# Design review: a three-helix minibinder on a Massilia AAA family ATPase

The target was an AAA family ATPase from Massilia, possibly one domain of a longer protein. The binder was a 64-residue minibinder.

Target sequence: MTLVCLLGRHGSGKSTIGADLVPHGFQHTSVGVLRRLAKASQFPVDVPAALMMAMRRERAGSPMSALTAQKLVDHAAASPKAVLDGFPSSVEHLALLPAHTVFCVVWTPAKLRLQRLKHRSDTTKRVWTPGLHSEREATLPVLLWTLRRTRRCIFVSNSSTPRDAVIKMLEKLGAT

Starting binder sequence: MKKMTMKEFKVVLKILDEMDGDTVESLFNNYDDKSLLKILKKQAKYFPDIAEEFEEIFEEFEEE

The predicted pose of the binder on its target:
């Protein structure tokens, strides 16, 4: 059983990497996608209804509750290989994750992240503001600091292509 | 083994944000906090916006 949590700032490409792990046998669970679907009462067939109901009760802008987080972890752990994207988002979540969990930080230099976020805003007609997600990103340094000291935490650069980042990640995961 | 404080780590992340991604990957994955700070001391001078802040945290770290 392999469990990977993807971490990274907005614009790092972590959801693309999560999706690109699926051809390699990973169940990809995106918290952002589940939050949007739960809010719309659109429950995916392959996700437990209890998890989707718990997600619907979650408040925007707050860390996921321990009850919902446990259901999320249980769902991911039911697969032989799983990748969680968008969780953990708080140090308190770490106790819910199995000891063998690998935390993979998808790293993209600040300049490239800003370029990617600006392009997304232009193509979606949404206004992107650099500080819009600053509170959510404020916890990332605390998570990384904690994980570097206490868990298996690896960095993977996403400066070229997501496929290259996935290949590097798989190599690091396979280096037992 | 001495570990960075949270304040020191935040400054380190600012420097890493300015560096080539493959270099950051190698530094983060292969070095402990003491070694990382020593390597980044050589790099911080190329980032004048951060250099003074980094020197302060490096001095604090080395005093222990």
């Amino acid at each position: 059983m392999t469990l990977v949590c993807l971490l990274g700032r907005h614009g790092s490409g972590k959801s693309t990497i999560g999706a690109d792990l699926v051809p390699h046998g990973f169940q990809h669970t995106s918290v952002g996608v589940l939050r949007r679907l739960a809010k719309a009462s659109q429950f995916p067939v392959d996700v437990p209804a209890a998890l989707m109901m718990a997600m619907r009760r979650e408040r925007a802008g707050s860390p996921m509750s321990a009850l919902t987080a446990q259901k999320l972890v249980d769902h991911a752990a039911a697969s032989p290989k799983a990748v969680l994207d968008g969780f953990p988002s708080s140090v308190e979540h770490l106790a819910l994750l199995p000891a063998h969990t690998v935390f993979c930080v998808v790293w993209t230099p600040a300049k490239l992240r800003l370029q990617r976020l600006k392009h997304r805003s232009d193509t979606t007609k949404r206004v992107w503001t650099p500080g819009l997600h600053s509170e959510r990103e404020a916890t990332l340094p605390v998570l990384l600091w904690t994980l570097r000291r206490t868990r298996r935490c690896i960095f993977v650069s996403n400066s070229s292509t997501p496929r290259d980042a996935v290949i590097k990640m798989l190599e690091k995961l396979g280096a037992t | 083994m001495k570990k960075m404080t949270m304040k020191e780590f935040k400054v380190v992340l600012k420097i890493l944000d300015e560096m080539d991604g493959d270099t950051v990957e190698s530094l983060f994955n292969n070095y402990d906090d003491k070694s990382l700070l020593k390597i980044l001391k050589k790099q911080a001078k190329y980032f004048p916006d951060i250099a003074e802040e980094f020197e302060e945290i490096f001095e604090e770290f080395e005093e222990e």

Every structure here was computed, and every effect described rests on an interface score from a structure prediction model, not on a measurement.

The modelled site combined greasy and basic surfaces. On the target, Trp107, Pro141, Val142, Leu144, Trp145 and Phe155 offered hydrophobic area, while Arg9, Arg113, Arg148, Arg149, Lys168 and Lys172 supplied positive charge around it. In the starting binder, helix 1 laid Met6, Phe9 and Leu13 over the hydrophobic part and paired Asp17 with the target's Arg9 and Arg113. Helix 2 ran along the target strand containing Phe155, with Glu25 reaching Lys168 and Lys172. Helix 3 contributed Asp33, which paired with the target's Arg148.

## The helix 1 to helix 2 turn and the Phe155 strand

The first mutant was D17E + D20P + V24A. Relative to the working design, it left the predicted association with the target about the same, so the working design stayed as it was. Glu17 kept the salt bridges to the target's Arg9 and Arg113, as expected when one acid replaces another. Residue 20, in the loop, had no steady target contact before or after. On helix 2, Ala24 only grazed the target's Trp107 and Phe155, where Val24 had packed against both. The three effects could not be separated.

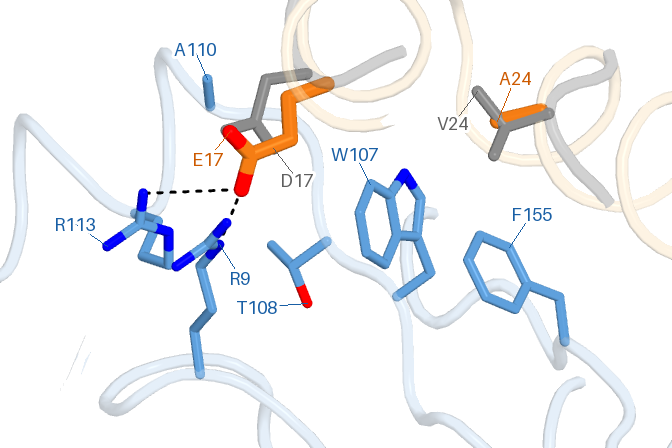
Close-up of D17E and V24A, with old side chains in gray, new ones in orange, and target residues including Arg9, Trp107, Arg113 and Phe155 in blue. The close-ups each come from a single predicted structure, whose polar contacts are dashed; a bond that most other predictions lack is treated as absent in the text.

The next mutant was N29D, on helix 2. Given this substitution, the model expected binding that was greatly diminished, and it was not carried forward. The side chain of Asn29 had hydrogen-bonded to the backbone of the target's Phe155 and packed against that residue. Asp29 gave up both contacts for a salt bridge with the target's Lys172. The new charge pair apparently did not repay what was lost at the strand.

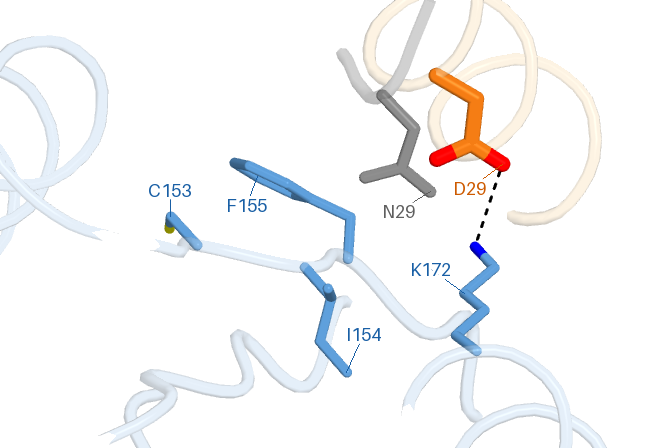
Close-up of N29D beside the target's Cys153, Ile154, Phe155 and Lys172.

A change was then made one position along helix 2: N30A. The outcome for predicted binding was a decline, and the working design was kept. Neither Asn30 nor Ala30 held a steady target contact. The neighboring Asn29 lost its packing against the target's Phe155, but the contacts alone do not show why a residue off the interface mattered.

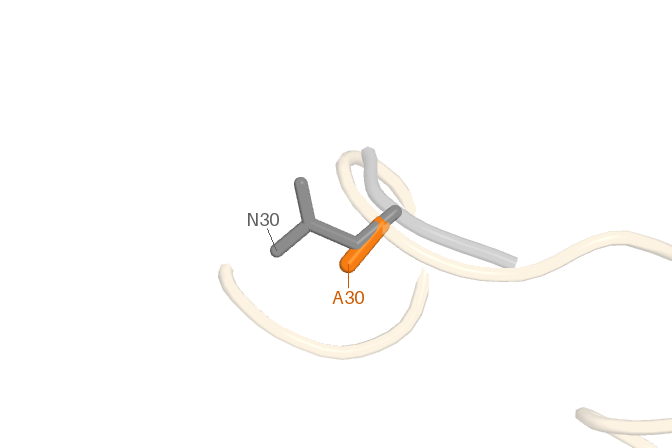
Close-up of N30A, where no target residue lies close enough to be drawn.

## Helix 3, the Arg148 edge and the loop before helix 2

On helix 3, the mutant was L36Q. It seemed from the prediction that this variant would bind the target much less strongly than the working design, which therefore stood. Leu36 had only brushed the target's Arg148, and Gln36 could not be placed reliably, so its contacts are unknown. Putting a polar side chain where a greasy one had been may have disturbed the binder itself, though the contacts do not settle this.

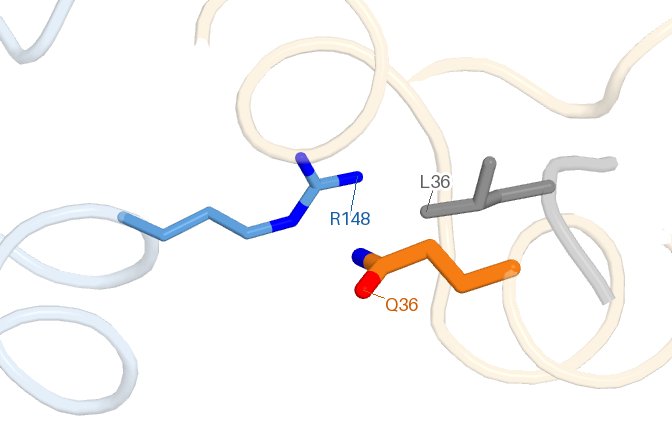
Close-up of L36Q laid onto the earlier design's pose, with the target's Arg148.

M4L + F28W + L36F came next. Predicted binding of this binder to the target dropped, and none of the three substitutions was kept. Trp28, on helix 2, had gained contacts: it packed against the target's Leu144 and Ile154 as well as the Arg148, Cys153 and Phe155 already touched by Phe28, and it added hydrogen bonds at Arg148 and Cys153. In the N-terminal loop, however, Leu4 lost the backbone hydrogen bond Met4 had made to the target's Trp145. Phe36 still only skimmed Arg148. That lost hydrogen bond may have contributed, but the combination hid which substitution was responsible.

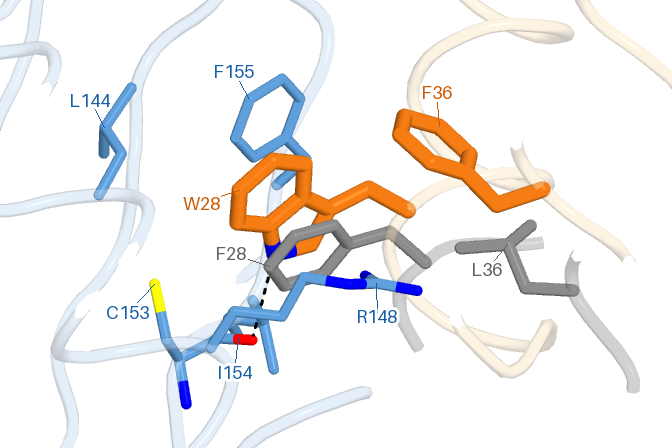
Close-up of F28W and L36F near the target's Leu144, Arg148, Cys153, Ile154 and Phe155.

In the loop after helix 1, the mutant was M19I. Relative to the working design, it weakened the predicted association with the target and was set aside. Both Met19 and Ile19 made only slight contact with the target's Pro109. Nearby, Phe9 gained packing on the target's Pro141 while Lys10 lost it. These small exchanges do not explain the decline.

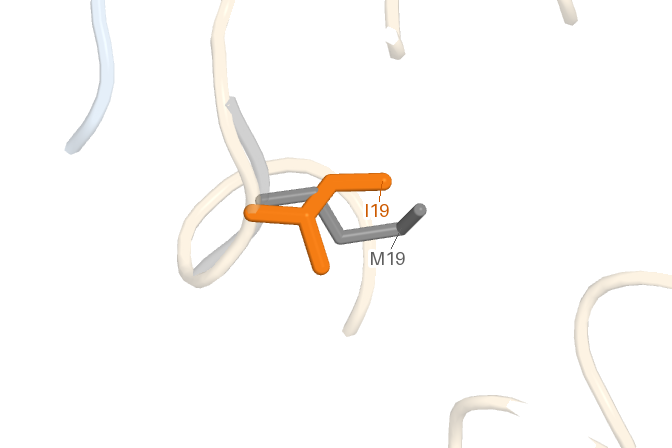
Close-up of M19I, where no target residue lies close enough to be drawn.

Back on helix 3, the mutant was L37M. Given this substitution, the model expected improved binding, and L37M became part of the working design. Neither Leu37 nor Met37 had a steady target contact. Elsewhere in the binder, Phe9 gained packing on the target's Pro141, while Leu16 lost contact with Trp107 and Val24 with Phe155. That balance offers no clear reason for the gain.

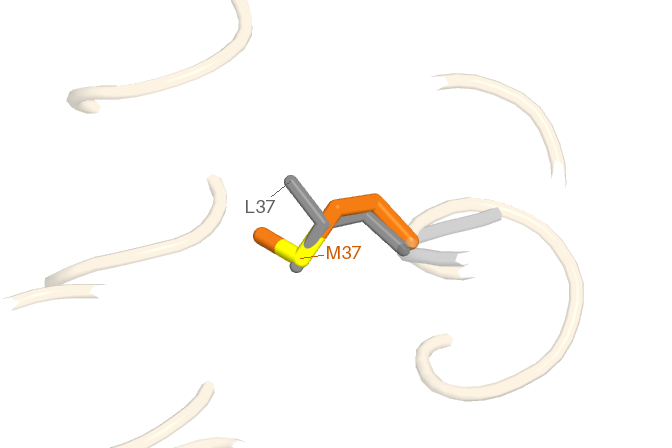
Close-up of L37M, where no target residue lies close enough to be drawn.

## Position 28 and the target's arginine pair

A change was made on helix 2: F28W, this time alone. The outcome for predicted binding was an improvement, and Trp28 was carried forward. Phe28 had packed against the target's Arg148 and Phe155. Trp28 kept those contacts and added Leu144, Cys153 and Ile154, along with a side-chain hydrogen bond to the backbone of Cys153 and a hydrogen bond from its own backbone to Arg148. The larger aromatic surface, able to hydrogen-bond as well, probably suited this mixed patch.

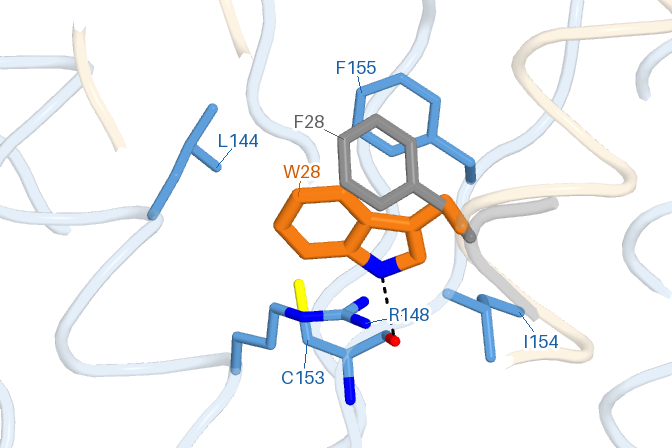
Close-up of F28W among the target's Leu144, Arg148, Cys153, Ile154 and Phe155.

The following mutant was M6L + D17E + Q43K. It seemed from the prediction that this variant would bind the target more strongly than the working design, and all three substitutions were carried forward. On helix 1, Leu6 kept Met6's packing on the target's Val142 and Trp145 but lost Pro141. Glu17 formed salt bridges with both Arg9 and Arg113, where Asp17 had by then been pairing with Arg9 alone. Residue 43, on helix 3, had no steady target contact in either form. The longer acid may have helped by reaching both arginines, but no variant isolated it.

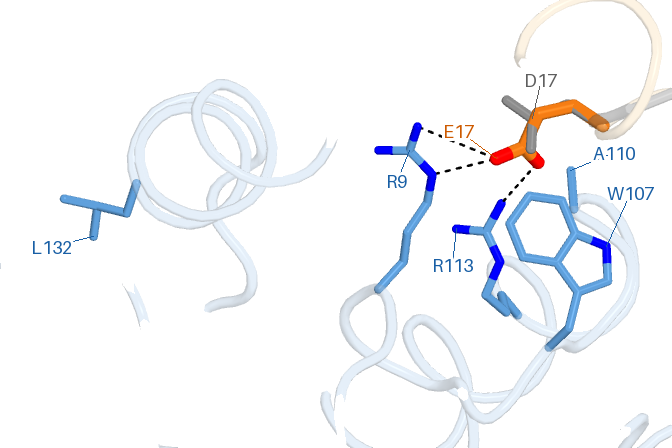
Close-up of D17E near the target's Arg9, Trp107, Ala110, Arg113 and Leu132.

## The Pro141 and Arg148 rims

On helix 1, the mutant was K10R. Predicted binding of this binder to the target stayed about level, and the working design was unchanged. Lys10 had packed on the target's Pro141, while Arg10 merely grazed it. Both side chains are long and positively charged, which may be why the swap cost little.

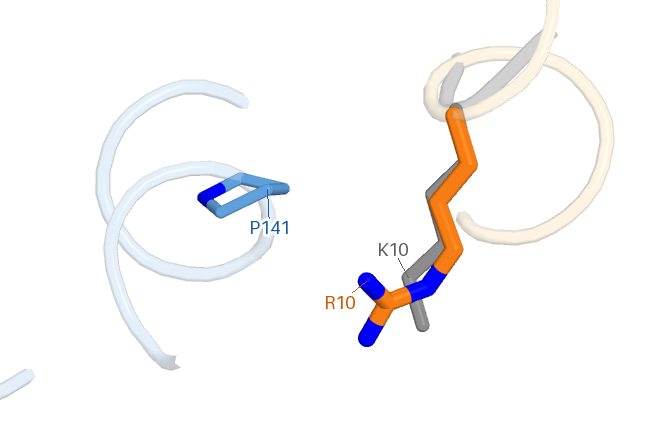
Close-up of K10R beside the target's Pro141.

In the loop between helices 2 and 3, the mutant was Y31E. Relative to the working design, it left the predicted association with the target about the same and was not adopted. Residue 31 reached the target's Arg148 through its backbone, and that hydrogen bond survived. The side chain therefore seemed to matter little here.

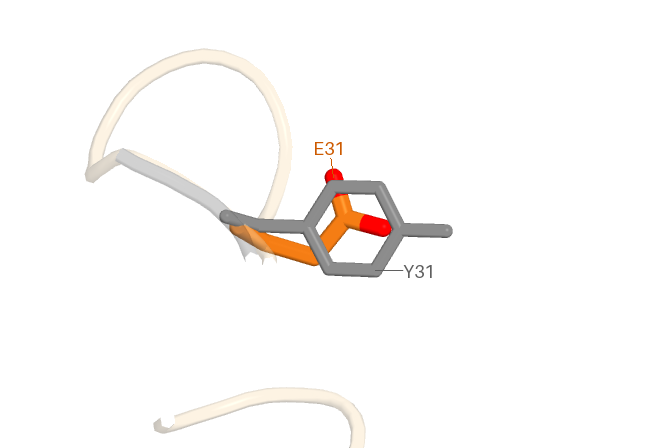
Close-up of Y31E, where no target residue lies close enough to be drawn.

## The lysine edge and the Trp145 face

Next came L13V + E25D + D33L. Given these substitutions, the model expected greatly diminished binding, and the working design was kept. The modelled pose shifted. On helix 1, Val13 still packed on the target's Pro141. On helix 2, Asp25 kept a salt bridge with Lys172 but lost the one with Lys168, along with Glu25's contacts at Val156 and Ser157. On helix 3, Leu33 could not replace Asp33's salt bridge with Arg148. Losing charge pairs on a basic surface probably hurt, though the shares of the three substitutions remain unknown.

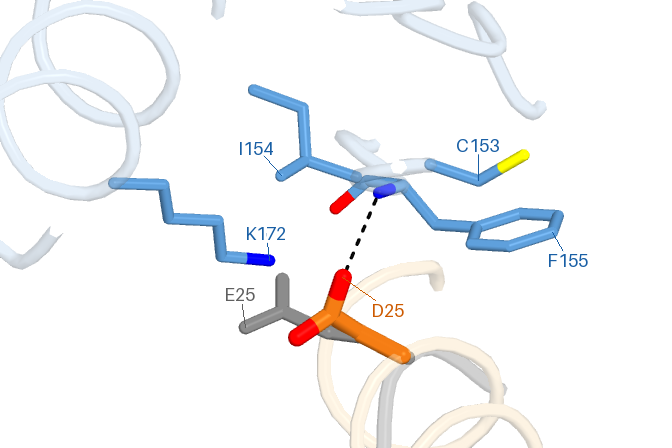
Close-up of E25D, with the old binder laid onto the new pose, near the target's Cys153, Ile154, Phe155 and Lys172.

A change was made on helix 1: F9Q. The outcome for predicted binding was a steep decline, so Phe9 stayed. Phe9 had packed on the target's Pro141, Leu144 and Trp145. Gln9 retained only Trp145, adding a backbone hydrogen bond to it, while Met4 in the loop lost its own backbone hydrogen bonds to Trp145 and Arg149. A polar side chain was probably a poor match for this greasy patch.

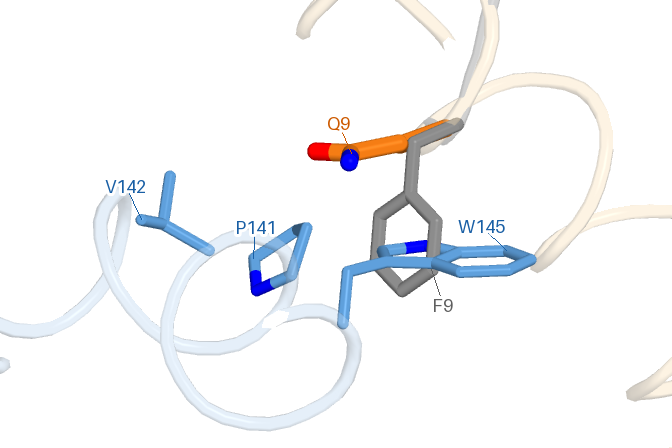
Close-up of F9Q, with the old binder laid onto the new pose, near the target's Pro141, Val142 and Trp145.

The loop was revisited with Y31F. It seemed from the prediction that this variant would bind the target about as strongly as the working design, which was left alone. Phe31 kept the backbone hydrogen bond to the target's Arg148. As with glutamate, changing the side chain left that link intact.

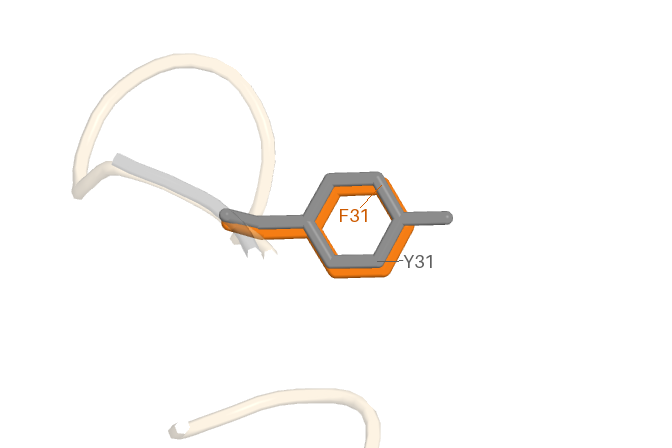
Close-up of Y31F, where no target residue lies close enough to be drawn.

T5R + W28M + L36Y followed. Predicted binding of this binder to the target dropped, and the working design stood. Met28 kept its backbone hydrogen bond to the target's Arg148 and its packing on Arg148 and Phe155, but gave up Leu144, Cys153 and Ile154. Arg5, in the N-terminal loop, and Tyr36, on helix 3, made only glancing contact with Trp145 and Arg148, as their predecessors had. Losing the broad aromatic surface at position 28 was a plausible cause, not an isolated one.

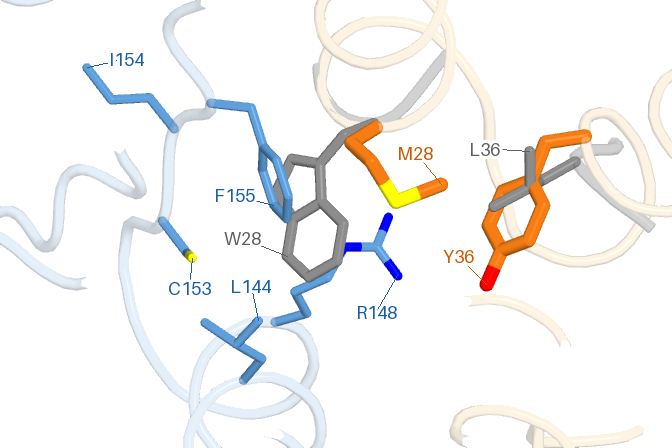
Close-up of W28M and L36Y near the target's Leu144, Arg148, Cys153, Ile154 and Phe155.

The next mutant was K3Y + F9L + D22T. Relative to the working design, it weakened the predicted association with the target and was not carried forward. In the N-terminal loop, Tyr3 still packed on the target's Arg149. Leu9 kept Leu144 and Trp145 but lost Pro141. On helix 2, Thr22 lost both Asp22's salt bridge with Lys168 and its hydrogen bond to Ser157. The missing negative charge may have contributed, but Leu9 could have too.

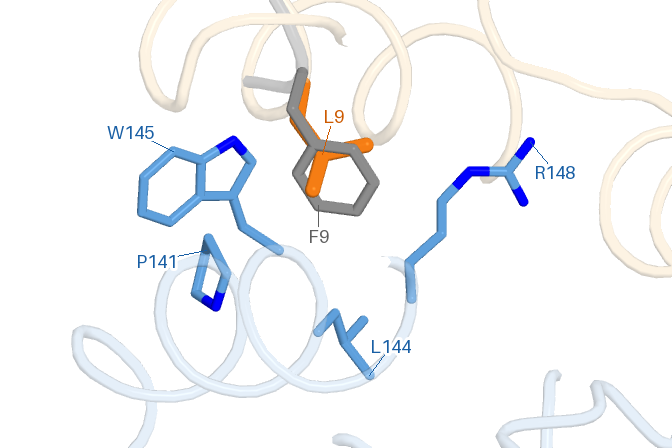
Close-up of F9L near the target's Pro141, Leu144, Trp145 and Arg148.

Position 9 was then changed alone: F9A. Given this substitution, the model expected binding that was greatly diminished, and Phe9 was retained. Ala9 still touched the target's Pro141 and Trp145 but no longer reached Leu144. Its small side chain probably left too little hydrophobic surface in place.

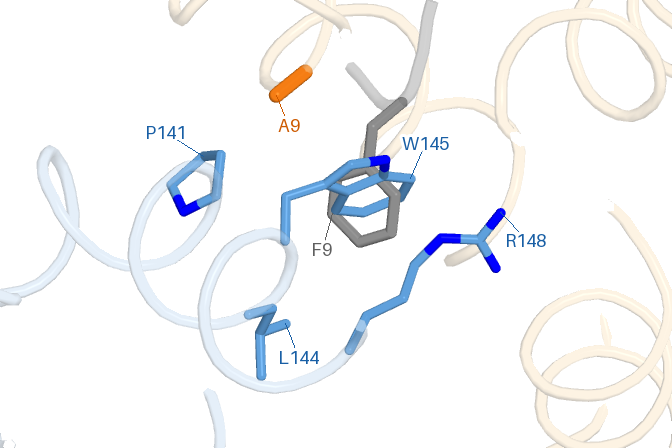
Close-up of F9A near the target's Pro141, Leu144, Trp145 and Arg148.

The best design overall was therefore the working design carrying M6L + D17E + F28W + L37M + Q43K, predicted to bind far better than the starting binder.

Final binder sequence: MKKMTLKEFKVVLKILEEMDGDTVESLWNNYDDKSLMKILKKKAKYFPDIAEEFEEIFEEFEEE

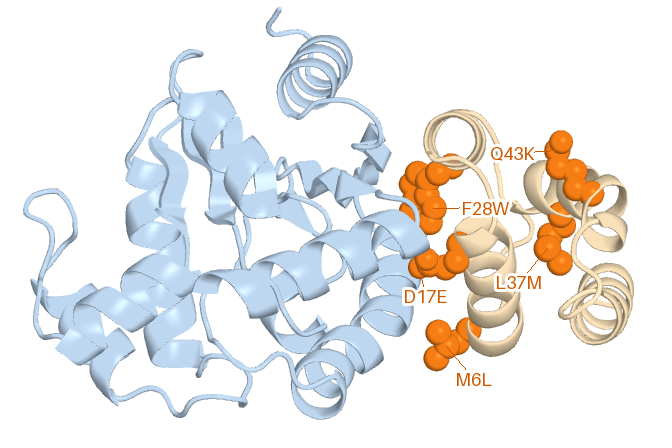
The whole final complex, with the target in pale blue, the binder in pale orange, and side chains that differ from the start shown as orange spheres.

## What this target wants from a binder

The predictions favored a large aromatic residue at binder position 9, against the target's Pro141, Leu144 and Trp145. Alanine and glutamine there each cost a great deal alone, and leucine appeared only in a weaker combination. At position 28, tryptophan beat phenylalanine when tested alone, covering the ground from the target's Leu144 to Phe155. Its poor showing beside M4L and L36F is a reminder that good contacts at one position do not guarantee a good design.

Position 29 favored asparagine, whose side chain met the backbone of the target's Phe155; aspartate was a costly exchange despite its new salt bridge. Around the rim, the predictions were consistent with acids at binder positions 17, 22, 25 and 33, facing the target's arginines and lysines. That lesson is less certain, because those positions were changed only in combinations. Glutamate at 17 did, however, appear in the final design.

Position 31 tolerated glutamate or phenylalanine while its backbone link to Arg148 held, and position 10 accepted lysine or arginine. The substitutions to avoid were polar or small side chains at 9, aspartate at 29 and glutamine at 36. Positions 19, 30 and 37 also deserve care: single substitutions there shifted the prediction for reasons the contacts do not reveal.